# Side-chain edits in a minibinder against a bacterial sulfurtransferase

The target is a bacterial sulfurtransferase.

Target sequence: MSDILKRIHSPASVRNDPNGNLFGAIPWSEHEAIERAAEIGITMNDNQWDIVLFVRDYYRGRGDEASAREVMKALGEEFAGDGGRKWLYQCFPGGPVNQASFIAGIPIPSGASDPSFGSRL

Starting binder sequence: SEEEREEAERFAQRMAALMTPEKFEIIERRAGRPLTDDDRLYVRFDIRRFFLKVFRAAAATGQLEAAAEEADRLAEELRQ

All structures and outcomes here come from computational prediction, and none is measured in the laboratory.

## Glutamine 13 to serine

The first mutant changes glutamine 13 to serine in helix 1 of the binder, where the glutamine only grazes the target's Asp46. Predicted binding is improved over the starting design. Ser13 forms a hydrogen bond with that aspartate, probably because the shorter side chain places its hydroxyl at a suitable distance from the carboxylate. This mutant becomes the baseline, the best design so far, on which further edits are made and judged.

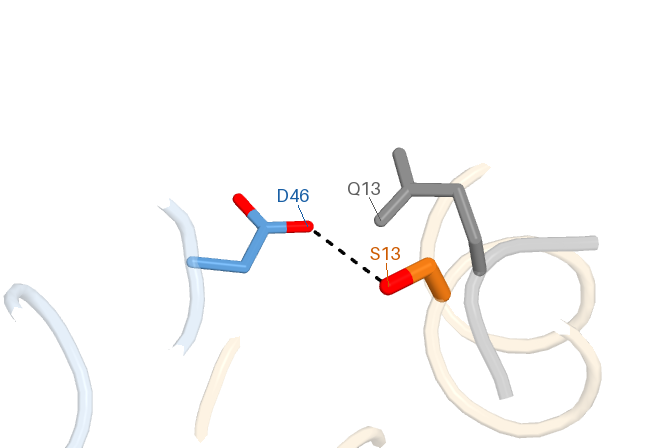
Glutamine 13 to serine beside target Asp46, with the old side chain in gray, the new one in orange and the target residue in blue. Here and below, any dashes link polar atoms that lie close in one sampled model; the discussion ignores those that don't recur across predictions.

## Arginine 30 to asparagine

In helix 2, the edit of arginine 30 to asparagine replaces a residue in marginal contact with target Leu5 and His9. Predicted binding is essentially unchanged, and the baseline stays. Asn30 hydrogen-bonds to the backbone of His9, and the binder shifts, bringing its Met19 against target Ile8 and its Ile26 and Ile27 against His9. Binder Tyr42 loses a hydrogen bond to target Arg60, so the changes may offset one another.

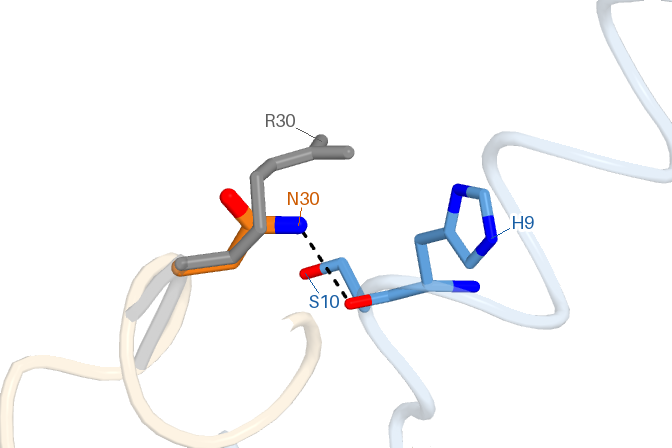
Arginine 30 to asparagine near target His9 and Ser10, with the old binder laid onto the new pose.

## Phenylalanine 45 to leucine

The binder's Phe45, in helix 3, rests against target Asp46, Trp49, Asp50 and Leu53. Changing phenylalanine 45 to leucine brings a large predicted loss, and the edit is dropped. The mutant cannot be placed reliably on the target, so its contacts are unknown. Since leucine is also hydrophobic, the site seems to need the size or flat face of the ring.

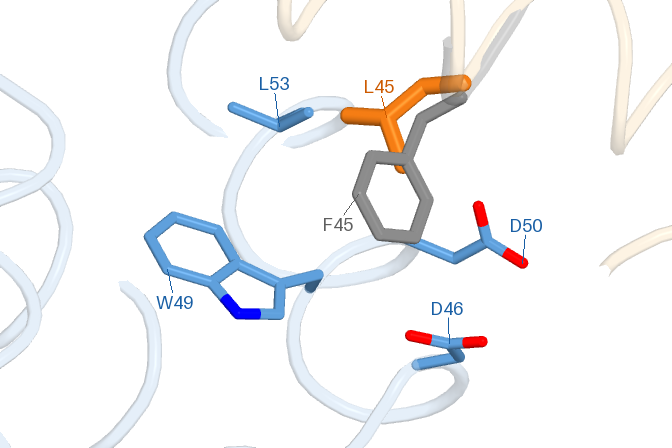
Phenylalanine 45 to leucine, laid onto the earlier design's pose, with target Asp46, Trp49, Asp50 and Leu53.

## Arginine 49 to tyrosine

One turn along helix 3, binder Arg49 forms salt bridges with target Asp50, Glu78 and Asp82 and lies against Phe79. The edit of arginine 49 to tyrosine is expected to reduce affinity sharply and is not kept. No dependable bound arrangement emerges. A neutral, rigid ring is probably a poor substitute for a flexible cation among three carboxylates.

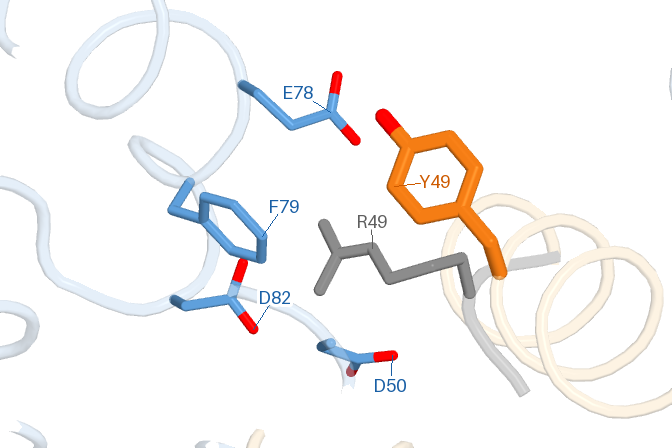
Arginine 49 to tyrosine, laid onto the earlier design's pose, with target Asp50, Glu78, Phe79 and Asp82.

## Arginine 48 to lysine

This mutant changes arginine 48 to lysine in helix 3. The arginine makes salt bridges to target Asp46 and Asp50 and a hydrogen bond to Asn47. Predicted binding is greatly reduced, so the baseline stands. The mutant's position on the target is uncertain, but charge alone appears insufficient: arginine's broad guanidinium group can engage several partners in a way that lysine's single amine may not.

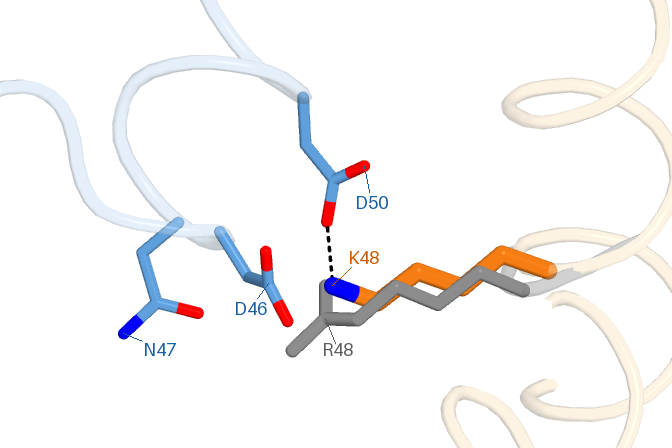
Arginine 48 to lysine, with target Asp46, Asn47 and Asp50.

## Aspartate 46 to methionine

The binder's own Asp46, in helix 3, touches target Ile4 and forms a salt bridge with Arg7. Changing aspartate 46 to methionine leaves predicted binding about the same, and the edit is not carried forward. Met46 keeps the Ile4 contact without the salt bridge. Elsewhere, binder Asp37 reaches target Ser29 and Glu30 and binder Asp38 pairs with target Arg56, which may compensate for this and for contacts lost by binder Tyr42 and Phe45.

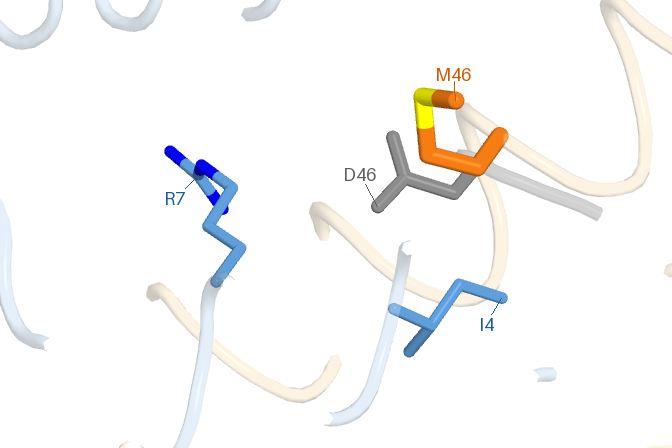
Aspartate 46 to methionine, with target Ile4 and Arg7.

## Leucine 41 to phenylalanine

Early in helix 3, binder Leu41 nestles among target Trp28, Glu30, Trp49 and Leu53. A large predicted loss follows the edit of leucine 41 to phenylalanine, and the leucine is retained. Phe41 keeps the other partners but loses Trp28, and the binder shifts. Despite some new contacts, the bonds from binder Ser13 to target Asp46 and from binder Arg49 to target Asp50 break. The ring is probably too bulky to fit without displacing the rest of the interface.

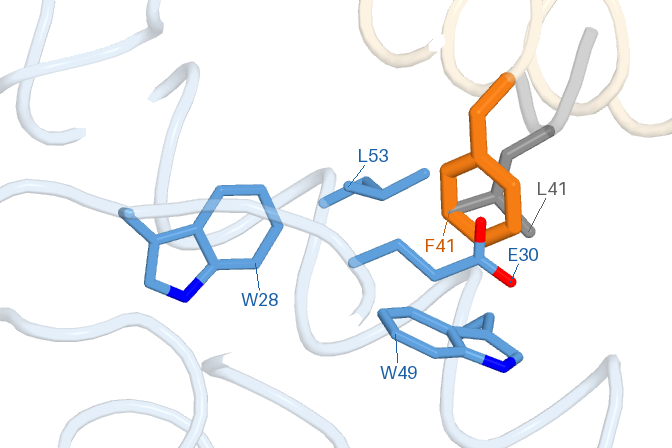
Leucine 41 to phenylalanine, with target Trp28, Glu30, Trp49 and Leu53.

## Phenylalanine 45 to asparagine

The edit of phenylalanine 45 to asparagine puts a small amide where the binder's ring meets target Asp46, Trp49, Asp50 and Leu53. Predicted binding falls steeply, and the baseline is kept. As with leucine, the model finds no trustworthy placement. With both a polar and an aliphatic replacement faring badly, the missing aromatic surface is the likeliest common cause.

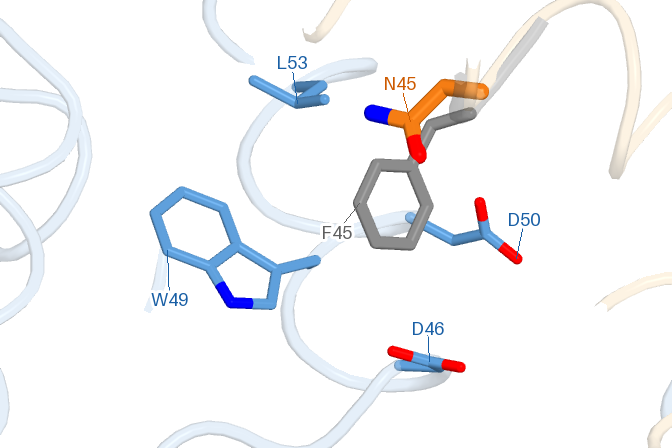
Phenylalanine 45 to asparagine, laid onto the earlier design's pose, with target Asp46, Trp49, Asp50 and Leu53.

## Arginine 30 to aspartate

Changing arginine 30 to aspartate reverses the charge of the helix 2 residue that brushes target Leu5 and His9. There is no clear predicted gain or loss, so the arginine stays. Asp30 hydrogen-bonds to target Ser10 in a shifted pose, where binder Met19, Ile26 and Ile27 gain contacts and binder Asp46 loses its salt bridge to target Arg7. Positive, neutral and negative residues perform alike, suggesting that little depends on this side chain.

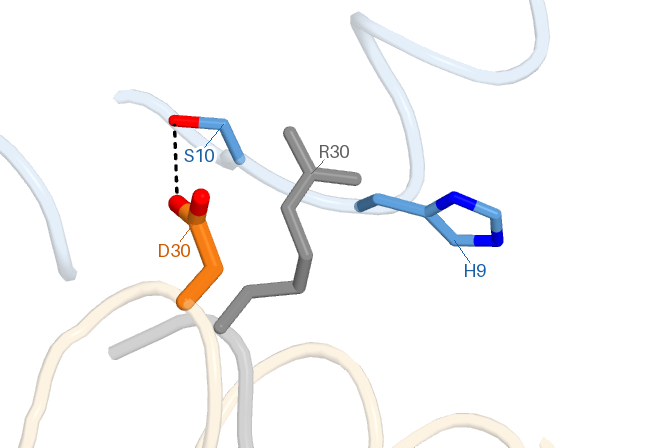
Arginine 30 to aspartate near target His9 and Ser10, with the old binder laid onto the new pose.

## Glutamate 9 to arginine

In helix 1, binder Glu9 hydrogen-bonds to target Asn47. The edit of glutamate 9 to arginine is expected to enhance affinity, and it joins Ser13 in the baseline. Arg9 takes different partners, bonding to the backbone of target Asp82 and lying against Trp87. A long cation plausibly suits this acidic and aromatic patch. Among other adjustments, binder Arg5 meets target Gly83, and binder Phe45 trades target Asp46 and Trp49 for Phe54.

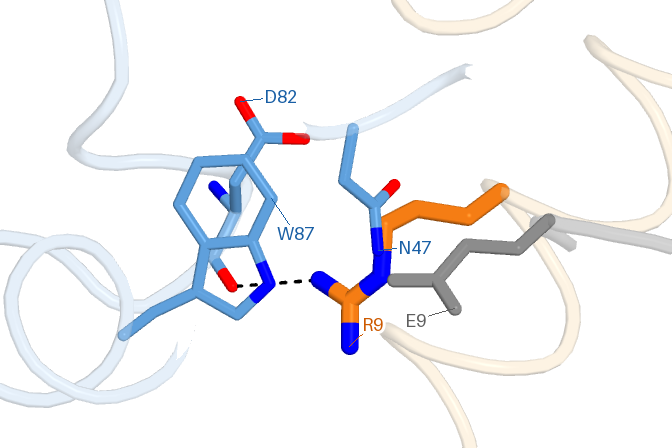
Glutamate 9 to arginine, with target Asn47, Asp82 and Trp87.

## Leucine 74 to phenylalanine

Binder Leu74, in helix 4, contacts Met1 and Ile4 at the target's amino terminus. Changing leucine 74 to phenylalanine yields a predicted gain and sets a new baseline. Phe74 gives up Met1 but spans target Ile4, Leu5 and Ile8, and the larger ring probably covers this hydrophobic helix face more fully. Binder Tyr42 and Asp46 also gain contacts with target Arg15, while binder Arg33 and Leu35 lose theirs with Ile8.

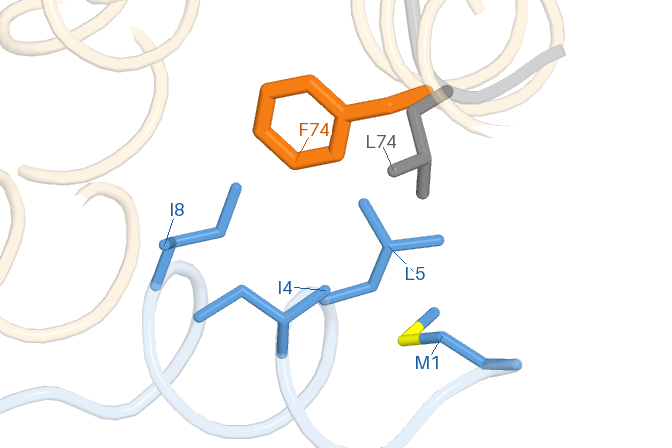
Leucine 74 to phenylalanine, with target Met1, Ile4, Leu5 and Ile8.

## Isoleucine 27 to threonine

This mutant changes isoleucine 27 to threonine in helix 2, where the isoleucine now sits against target Ile8 and Pro11. Predicted binding is strongly reduced, and the edit is discarded. Thr27 has no lasting contact with the target, and the binder moves, separating its Arg30 from a hydrogen bond with target His9 and its Asp37 from target Ser29 and Glu30. Although similarly branched, threonine is likely too small and polar for this nonpolar patch.

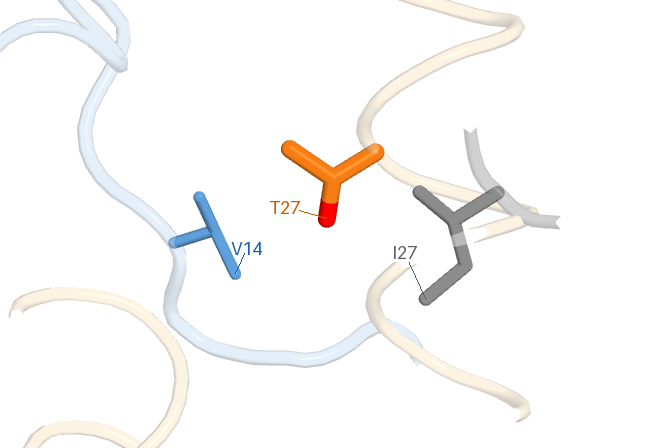
Isoleucine 27 to threonine near target Val14, with the old binder laid onto the new pose.

## Aspartate 46 to tryptophan

In the current baseline, binder Asp46 forms salt bridges with target Arg7 and Arg15. The edit of aspartate 46 to tryptophan causes a large predicted loss and is not adopted. Trp46 lies against target Ile4 and Arg7, but the pose changes and binder Tyr42 parts from target Leu53. Methionine removes the same charge without penalty, so bulk is a likely cause. That comparison uses an earlier baseline without the Arg15 bridge, however, and charge may matter more here.

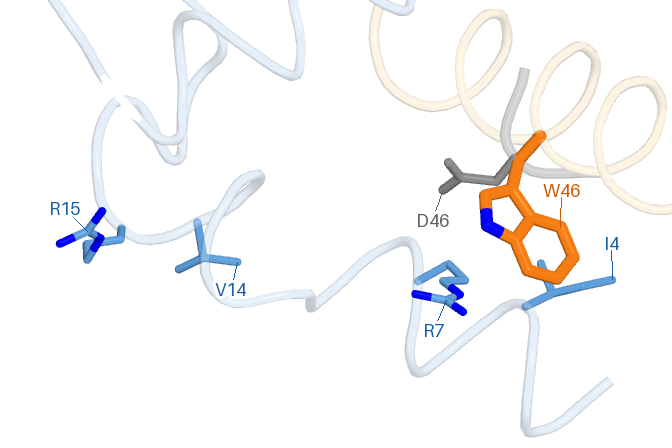
Aspartate 46 to tryptophan, with target Ile4, Arg7, Val14 and Arg15.

## Arginine 9 to glutamine

Binder Arg9 now holds target Asp82 through both a backbone hydrogen bond and a salt bridge, and it touches Trp87. With the edit of arginine 9 to glutamine, predicted binding is reduced, so the arginine remains. Gln9 hydrogen-bonds to target Asn47, as the starting glutamate does. This bond apparently cannot replace the contacts with Asp82 and Trp87.

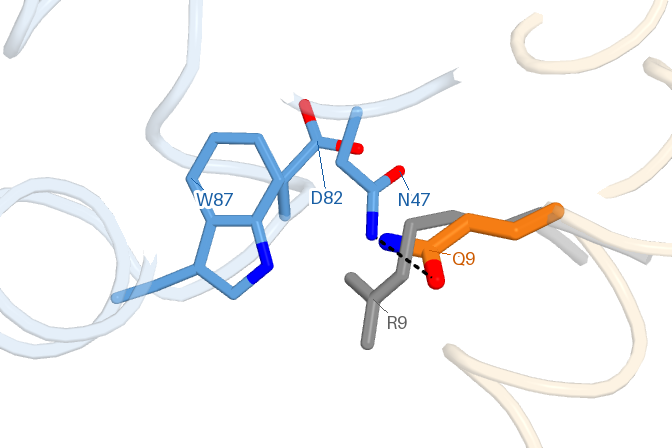
Arginine 9 to glutamine, with target Asn47, Asp82 and Trp87.

## Arginine 49 to alanine

Changing arginine 49 to alanine truncates the helix 3 side chain that bridges target Asp50, Glu78 and Asp82, bonds to the Glu78 backbone and touches Phe79. The predicted loss is large, and the baseline holds. Ala49 makes no persistent target contact, and binder Asp37 also leaves target Ser29 and Glu30. Together with the tyrosine mutant, this suggests that the acidic cluster needs a long, positively charged partner.

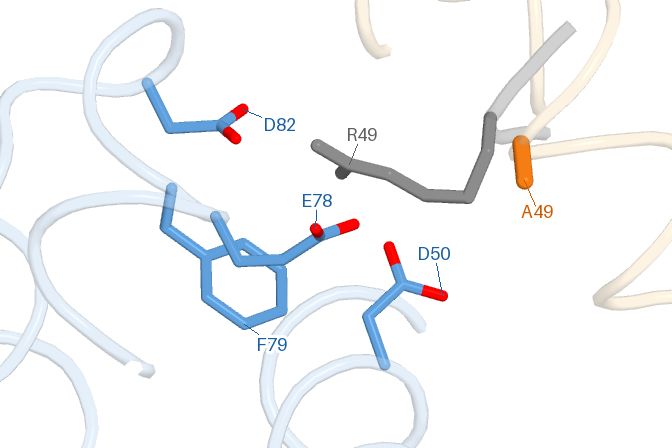
Arginine 49 to alanine, with target Asp50, Glu78, Phe79 and Asp82.

## Arginine 9 to lysine

The edit of arginine 9 to lysine puts a different cation at the helix 1 position that contacts target Asp82 and Trp87. It is expected to reduce affinity greatly and is not kept. Lys9 bonds to target Asn47 instead, and binder Arg5 loses contact with target Asp82 and Gly83. Of the residues tried here, only arginine engages Asp82 and Trp87, which points to its guanidinium group rather than charge alone. The contacts do not clearly explain why lysine fares worse than glutamine.

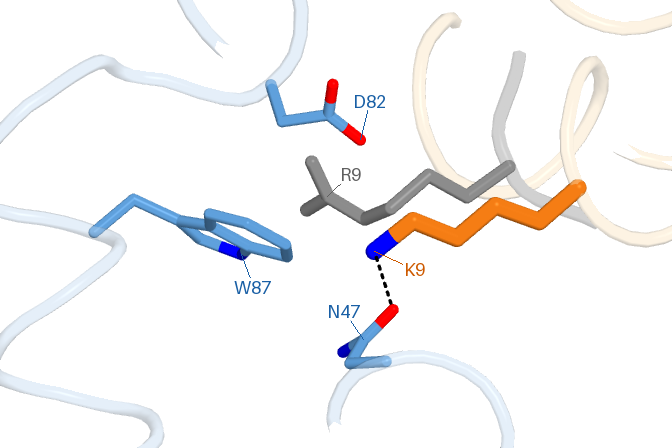
Arginine 9 to lysine, with target Asn47, Asp82 and Trp87.

## The final design

The best design carries three edits: glutamine 13 to serine, glutamate 9 to arginine and leucine 74 to phenylalanine. Its predicted binding is greatly improved over the start, and its interface is modelled with confidence.

Final binder sequence: SEEEREEARRFASRMAALMTPEKFEIIERRAGRPLTDDDRLYVRFDIRRFFLKVFRAAAATGQLEAAAEEADRFAEELRQ

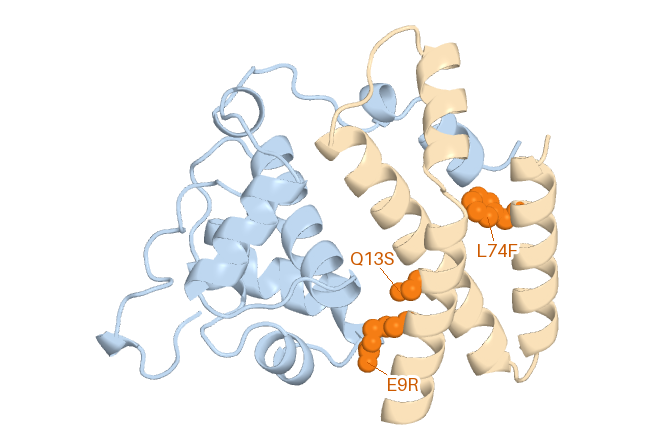
The whole final complex, with the target in pale blue, the binder in pale orange and the side chains that differ from the start as orange spheres.

## What the target wants from a binder

The predictions favor an interface centered on binder helix 3. Arginines at positions 48 and 49 meet the acidic surface formed by target Asp46, Asp50, Glu78 and Asp82. Beside them, the preferred residues are an aromatic phenylalanine at 45, against target Leu53 and Phe54, and a moderately sized leucine at 41, against target Trp28, Trp49 and Leu53.

Around this core, the predictions favor arginine at binder position 9, reaching target Asp82 and Trp87, and a small hydrogen-bonding serine at 13, facing target Asp46. The target's nonpolar patch of Ile4, Leu5, Ile8 and Pro11 is best served by hydrophobic side chains, with isoleucine at binder position 27 and phenylalanine at 74. Position 30 tolerates either charge in the background tested.

Predicted binding suffers when lysine stands in for arginine at binder positions 9 or 48, when 9 or 49 becomes neutral, when 45 loses its ring, or when 27 becomes smaller and polar. Added bulk is useful only where there seems to be room: an aromatic ring is favored at 74, whereas phenylalanine at 41 and tryptophan at 46 are best avoided.